Designing a minibinder against a DUF3617 protein

The target is a DUF3617 domain-containing protein from Betaproteobacteria: MRKLFWLGVLAAAFYGHSRFVFSEPGMMSWMQKQDQMMLQGEDGMCDAYASDIKVDLRSQTARGETQFVGGKEELCEYLKDASAAFRATNASVNNNMELLSIEPSGFPWLSATVKLRQSTTVRMRGLPAITEVADTTTVVRRTFNGREIASIDSSSEASLGQ

The starting binder has 84 residues: DDIDEEAILALSALYKLNPNIFLDDFLQWYAENGQLDAVIEALKEARDSGEDAKEFVSPSILDALIEEFEDFKEAYEEYLEENQ

Computed backbone of the complex, before any changes:
């Protein structure tokens, strides 16, 4: 009986923490931090990605749709290259993120499906501004200490701006 | 007329990241501004300088960009002739 009581207390604490982990403010703050780590090239910017992550990024271009499909290694290499390019070109990046929905899994609440819209404007000297709008569906899993991204499915379109 | 060296760096970096997303838009933009020849010459000058470039301004990237711009220029000039 006493062991069952304390297991119930631990379950309640875990459930309470899961409500914060999958809350809208907590998710937004965490995702914005991941974007900042990439832009600044911080050590550990890839730690948020699950080892078994599945990534599918589709971009609409003038030549048709392009697609990036990969796992953690491929995504991290791409993100490190992008981070280096933004720093080398002294790019000014403005990112506006809108959280559209968070749909937690049922019991035991170990994951959530998150839908986002991001508008990113990149300015580099000598080129017109580039705006990319992306709609992303991501699955976020709970870890012991927080969150990890288990999948990214994104569709985007880029345009040149004034 | 003059194309900044920084623009060549930025074109090269964007091409390395994703050669298909931005290129047609930039080709059209430079064509409409009358700058296709200027960009081709700036790309060739960067390639011919012989300097080791930053990661994004390599001979292979510059050769690819030159080919893309020259191919587009030829198509654009044919388009103009047919519509005169």
């Amino acid at each position: 009986m006493r062991k069952l009581f304390w297991l119930g207390v631990l379950a309640a604490a875990f459930y309470g923490h899961s409500r914060f982990v999958f809350s809208e403010p907590g998710m937004m703050s965490w995702m914005q931090k991941q974007d900042q780590m990439m832009l600044q090239g911080e050590d550990g910017m890839c730690d948020a990605y699950a080892s078994d992550i599945k990534v599918d990024l589709r971009s609409q271009t003038a030549r048709g749709e392009t697609q990036f499909v990969g796992g953690k290694e491929e995504l991290c290499e791409y993100l490190k290259d992008a981070s280096a390019a933004f720093r080398a070109t002294n790019a000014s990046v403005n990112n506006n993120m809108e959280l559209l929905s968070i749909e937690p899994s049922g019991f035991p609440w170990l994951s959530a499906t998150v839908k986002l819209r991001q508008s990113t404007t990149v300015r580099m000297r000598g080129l017109p501004a580039i705006t990319e709008v992306a709609d992303t569906t991501t699955v976020v899993r709970r870890t012991f200490n927080g969150r990890e991204i288990a999948s990214i499915d994104s569709s985007s379109e880029a345009s040149l701006g004034q | 007329d003059d194309i900044d060296e920084e623009a060549i760096l930025a074109l090269s970096a964007l091409y390395k990241l994703n050669p298909n997303i931005f290129l047609d838009d930039f080709l059209q933009w430079y064509a409409e501004n009358g700058q296709l020849d200027a960009v081709i010459e700036a790309l060739k000058e960067a390639r011919d300088s012989g300097e080791d470039a930053k990661e994004f301004v390599s001979p292979s990237i510059l050769d690819a960009l030159i080919e893309e711009f020259e191919d587009f220029k030829e198509a654009y000039e044919e388009y103009l002739e047919e519509n005169q």

The site on the target includes a helix running from Asp81 to Thr89, a largely hydrophobic loop from Met124 to Pro128, the strand residues Ile130 and Leu160, and a more polar stretch around Arg63. The binder lays its first helix across the target's helix and loop, while its second helix reaches the loop, Leu160 and Arg63.

All structures and binding outcomes here come from computation, and none is measured. Each round mutates the baseline, the best binder so far, and is compared with it.

Q: Round 1 combines I8V, L9F and A10N in the binder's first helix. Ile8 has no steady target contact, Leu9 touches target Thr89, and Ala10 meets target Met124 and Leu127. What happens?

A: The combination is computed to be favorable and becomes the baseline. Val8 still has no steady contact, Phe9 adds target Ala88, and Asn10 adds target Thr89 and a hydrogen bond to the backbone of target Arg125. That bond and the broader ring may both help, though this round cannot separate them.

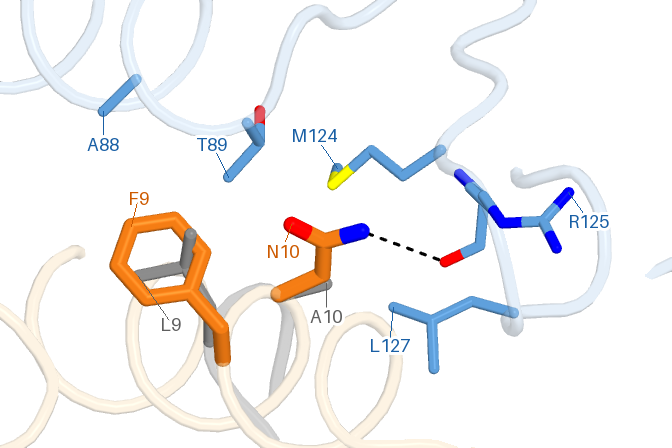
A10N and L9F beside target Ala88, Thr89, Met124, Arg125 and Leu127, with old side chains gray, new ones orange and target residues blue. Here and below, any dashes link polar atoms that lie close in one sampled model; the text follows the consensus of the predictions, so the two can differ.

Q: Binder Ala7 touches target Gly126, binder Asn10 holds that backbone bond, and binder Trp29, in the second helix, meets target Pro128 and Leu160. How do A7V, N10F and W29F fare?

A: The modelled interaction gets much weaker, so the baseline stays. Val7 adds target Leu127, and Phe10 reaches target Val122 and Ile130, but the backbone bond disappears and Phe29 keeps only target Pro128. The lost bond is one plausible cause.

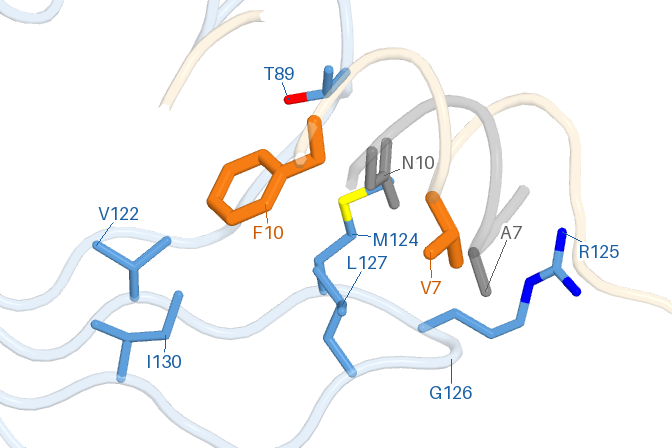
N10F and A7V near target Thr89, Val122, Met124 to Leu127, and Ile130.

Q: Leu23, in a binder loop, only grazes target Arg63. What does L23S do?

A: It is predicted to stabilize the complex and is carried forward. Ser23 merely brushes target Ala62 and Arg63, so its contacts do not explain the gain. Serine may suit a loop open to water, and contacts also shift elsewhere, with binder Leu14 gaining target Leu127 and Ile130.

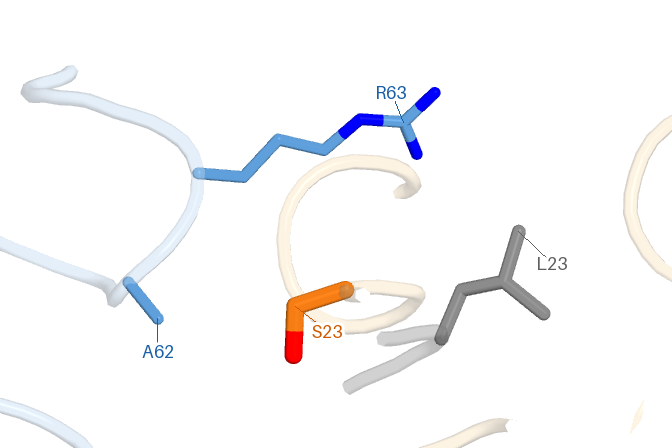
L23S near target Ala62 and Arg63, with the old binder laid onto the new pose.

Q: In the binder, Asp25 skims target Leu160, Trp29 now covers target Gly126 to Pro128, and Pro59 in the fourth helix has no steady target contact. What follows from D25E, W29F and P59E?

A: The prediction is essentially unchanged, and the baseline stands. The longer Glu25 rests against target Leu160, Phe29 touches only target Pro128, and Glu59 finds no lasting partner. Small gains and losses may cancel.

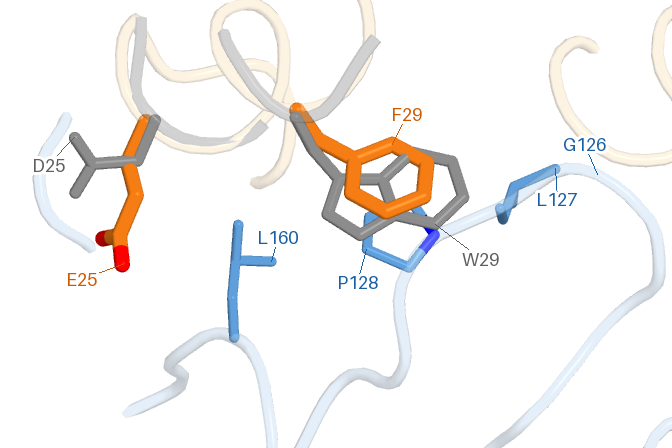
W29F and D25E with target Gly126, Leu127, Pro128 and Leu160.

Q: Binder loop residue Asn20 hydrogen-bonds through its backbone to target Thr61. Does lengthening it with N20Q matter?

A: The calculation has no real preference, so Asn20 stays. Gln20 lies against target Thr61 and Thr66 without that bond, perhaps an even trade.

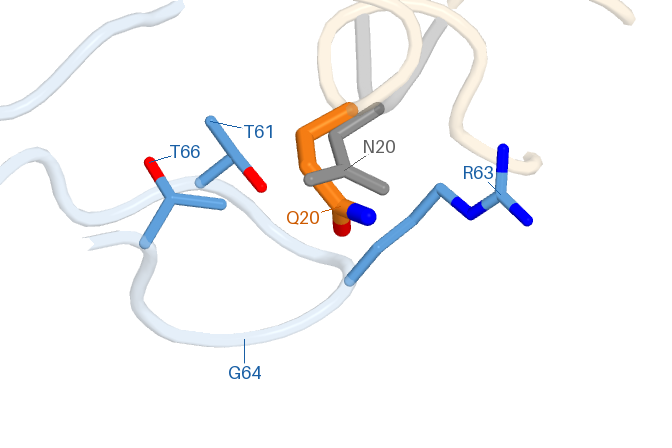
N20Q beside target Thr61, Arg63, Gly64 and Thr66.

Q: Along the binder's first helix, Asn10 bonds to target Arg125, Leu11 touches target Leu127, and Leu17 meets target Ala82 and Ala85. What about N10H, L11V and L17G together?

A: They are strongly disfavored by the calculation and dropped. No reliable bound arrangement emerges, so the new contacts are unknown. Shortening two leucines removes hydrophobic surface, glycine tends to loosen helices, and histidine may miss the backbone bond; any of these could contribute.

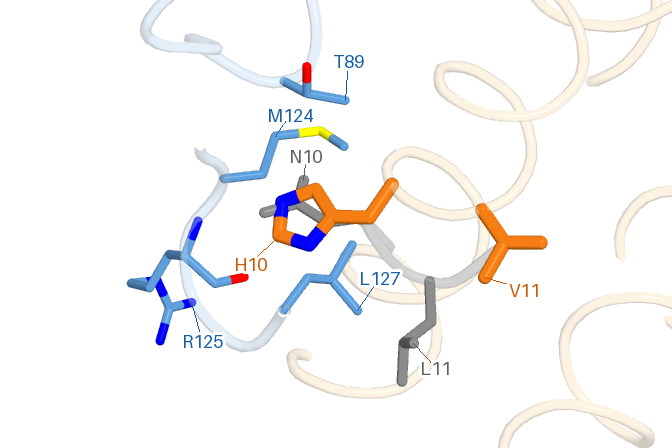
N10H and L11V with target Thr89, Met124, Arg125 and Leu127.

Q: Besides its bond, binder Asn10 touches target Thr89 and Met124. Binder Phe26 and Trp29 both cover target Leu127 and Pro128. What comes of N10Q, F26V and W29V?

A: This set is predicted to destabilize the complex greatly and is not kept. The binder cannot be placed with confidence. Valines probably cannot fill the space of two aromatic side chains, and glutamine may hold its amide too far out.

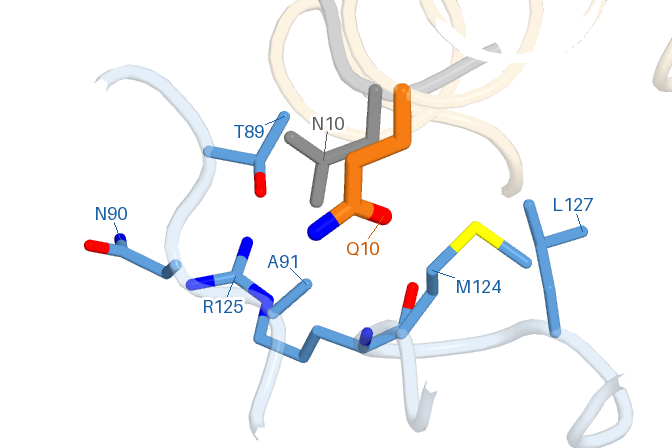
N10Q among target Thr89 to Ala91, Met124, Arg125 and Leu127.

Q: Binder Ala7 now lightly touches target Arg125, Gly126 and Leu127. How does A7V do alone?

A: The modelled interaction gets stronger, and Val7 joins the baseline. It sits against target Arg125 and Gly126, where its extra methyl groups probably fill a gap. This suggests that the loss in round 2 comes from the accompanying mutations.

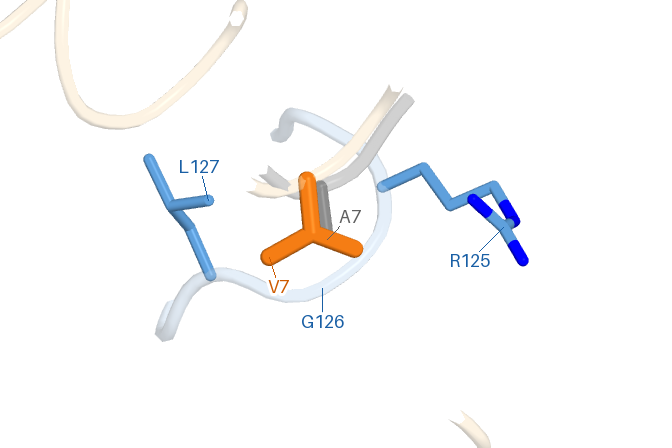
A7V beside target Arg125, Gly126 and Leu127.

Q: Binder Asn10 lies among target Thr89, Met124 and Leu127, bonded to the backbone of target Arg125. What does the much larger side chain of N10W bring?

A: The mutation is computed to be unfavorable, and Asn10 remains. Trp10 adds target Ala85, Phe86 and Ala91 and hydrogen-bonds to target Thr89. However, the backbone bond goes, and binder Glu6 and Val7 no longer rest on target Arg125. Holding that loop seems to matter more than touching extra surface.

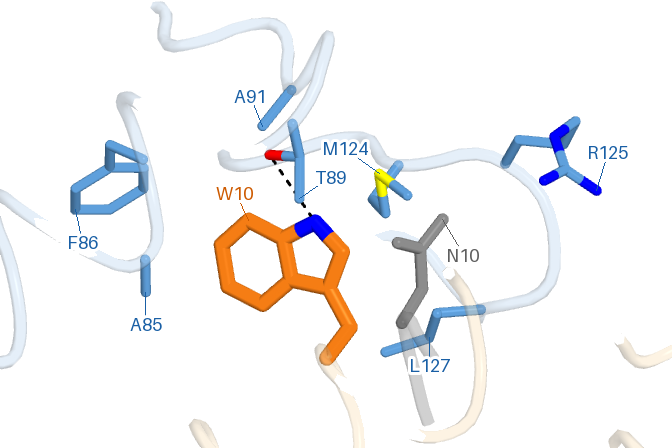
N10W among target Ala85, Phe86, Thr89, Ala91, Met124, Arg125 and Leu127.

Q: Binder Trp29 spans target Gly126, Leu127 and Pro128. What is the effect of W29L?

A: It is computed to be about neutral and is not adopted. Leu29 retains only target Pro128, suggesting that a smaller hydrophobic group covers the useful part of this contact.

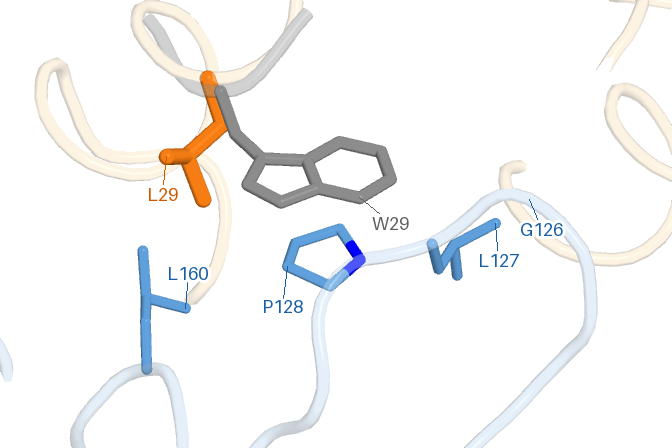
W29L with target Gly126, Leu127, Pro128 and Leu160.

Q: Target Arg125 forms a salt bridge with binder Glu6 and a backbone bond with binder Asn10, while binder Ser23 grazes target Ala62 and Arg63. Where do E6Y, N10V and S23M lead?

A: The calculation disfavors them, and the baseline holds. Tyr6 turns to target Ala88, Val10 adds target Ala85 but lacks the bond, and Met23 reaches target Ser159 and Leu160. The new contacts apparently fail to repay the lost polar links to the arginine.

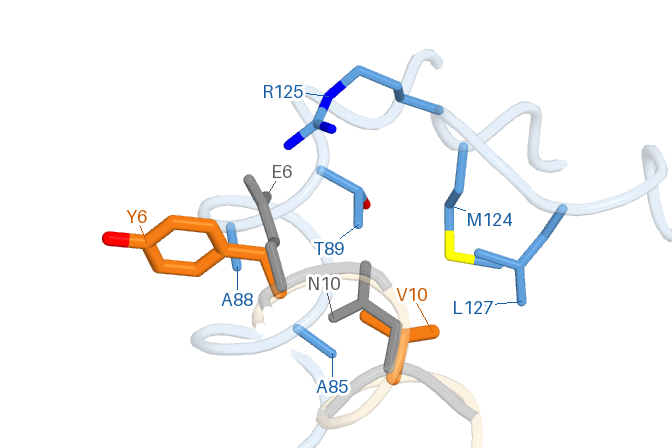
N10V and E6Y near target Ala85, Ala88, Thr89 and Arg125, with the old binder laid onto the new pose.

Q: Tyr30, in the binder's second helix, touches target Pro128 and hydrogen-bonds to the backbone of target Gly126. What happens when Y30F removes its hydroxyl?

A: Predicted binding stays about level, and Tyr30 is retained. Phe30 loses the bond but lies against target Leu127 and Pro128, which may compensate. Hydrogen bonds to this loop do not all seem equally important.

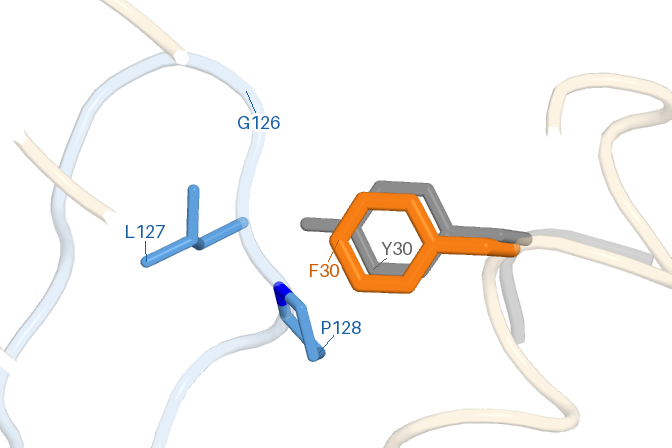
Y30F beside target Gly126, Leu127 and Pro128.

Q: N10L swaps binder Asn10, the partner of the target's Arg125 backbone, for a nonpolar residue of similar size. How does it compare?

A: The modelled interaction gets weaker, so the mutation is dropped. Leu10 still touches target Thr89, Met124 and Leu127, but its side chain cannot hydrogen-bond, and binder Glu6 and Val7 lose contacts with the loop. With size nearly constant, this is the clearest sign that the amide matters.

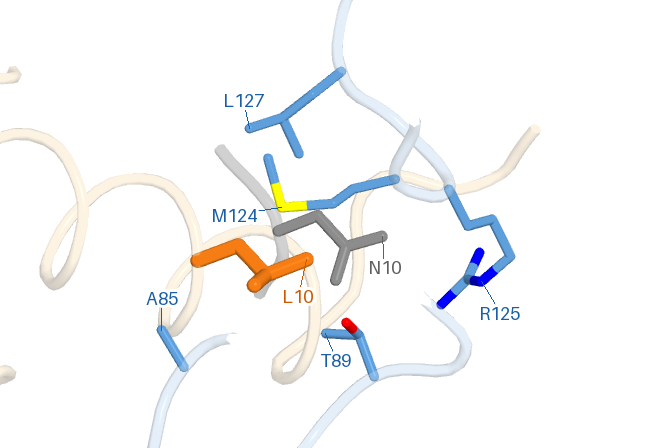
N10L among target Ala85, Thr89, Met124, Arg125 and Leu127.

Q: Binder Leu11 leans on target Leu127. What does L11R do?

A: It is computed to be highly unfavorable and is discarded. There is no trustworthy pose to inspect, but a long, charged side chain is probably costly against this hydrophobic patch.

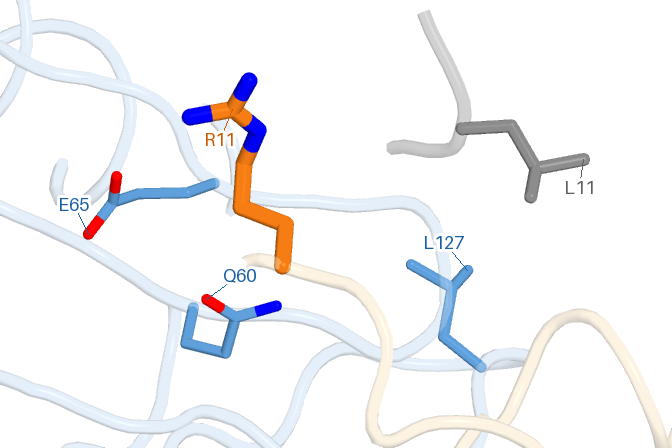
L11R near target Gln60, Glu65 and Leu127, with the variant laid onto the earlier design's pose.

Q: Asp4, in a loop near the binder's N terminus, makes a salt bridge with target Arg125. How does D4T turn out?

A: Modelled binding hardly changes, and the baseline stays. Thr4 has no steady target contact. The bridge may be dispensable because binder Glu6 also pairs with that arginine.

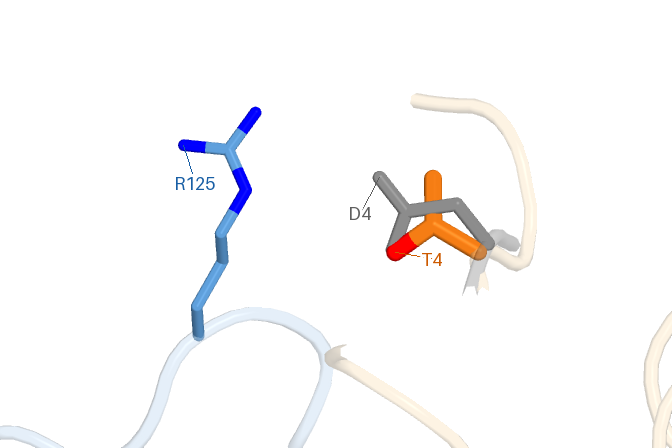
D4T with target Arg125.

Q: Binder Glu6 pairs with target Arg125, binder Leu17 touches target Ala82 and Ala85, and binder loop residue Ile21 meets target Ile130. What results from E6Q, L17I and I21T?

A: Together they are predicted to destabilize the complex and are left out. Gln6 touches the arginine without a salt bridge, Ile17 loses target Ala82, and Thr21 offers target Ile130 a more polar neighbor. Any of these could account for the decline.

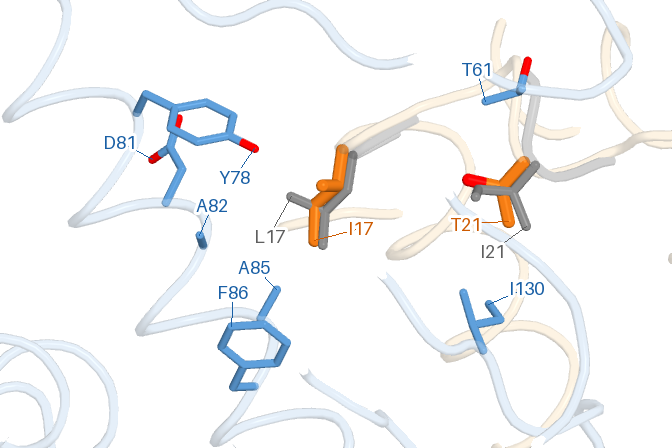
L17I and I21T with target Thr61, Tyr78, Ala82, Ala85 and Ile130.

Q: Binder Ser23 makes glancing contact with target Ala62 and Arg63. What does the negative charge of S23D change?

A: It is neither favored nor disfavored by the calculation, so Ser23 stays. Asp23 touches target Ala62 but forms no salt bridge with target Arg63, which may be why the charge adds nothing.

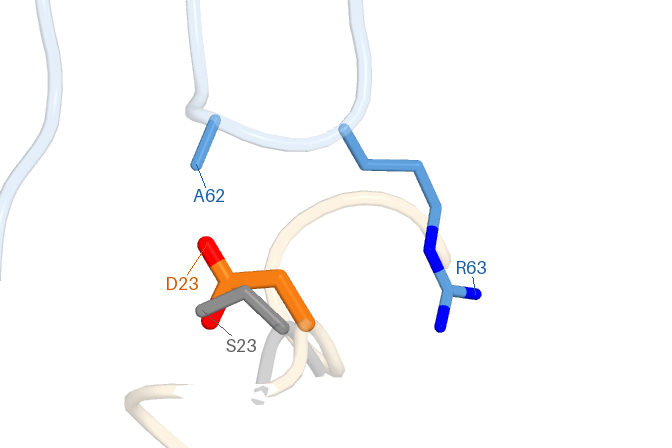
S23D beside target Ala62 and Arg63.

The best design in the series is the baseline from round 8, carrying A7V, I8V, L9F, A10N and L23S. Its modelled interaction is far stronger than that of the starting binder, and its interface is predicted with confidence.

Its sequence is: DDIDEEVVFNLSALYKLNPNIFSDDFLQWYAENGQLDAVIEALKEARDSGEDAKEFVSPSILDALIEEFEDFKEAYEEYLEENQ

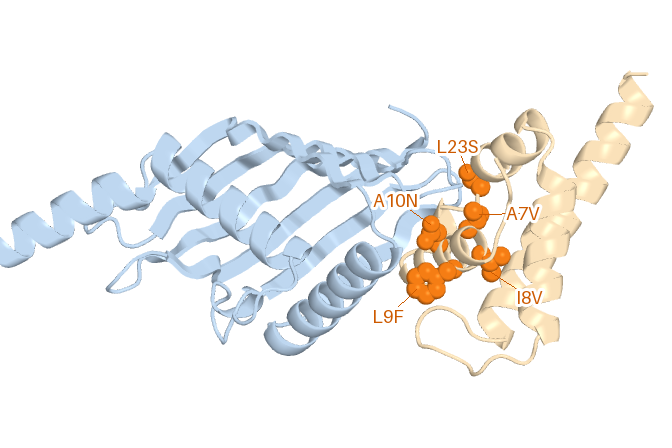
The whole final complex, with the target pale blue, the binder pale orange and the side chains that differ from the start as orange spheres.

The predictions favor a binder that holds the target's Met124 to Pro128 loop with a well-placed polar group amid hydrophobic ones. On the binder, that means asparagine at position 10, bonded to the backbone of target Arg125, with valine at 7 and leucine at 11. Binder Phe9 and Leu17 on the target's helix, Ile21 on target Ile130, Phe26 on the target's loop and Glu6 paired with target Arg125 also look useful, though the evidence comes from combined mutations.

The calculation prefers a small polar residue to leucine at binder position 23, and it tolerates threonine at 4, glutamine at 20, leucine at 29 and phenylalanine at 30. It argues against trading the amide at 10 for hydrophobic bulk or placing arginine at 11 and, less directly, against shrinking several hydrophobic interface residues at once.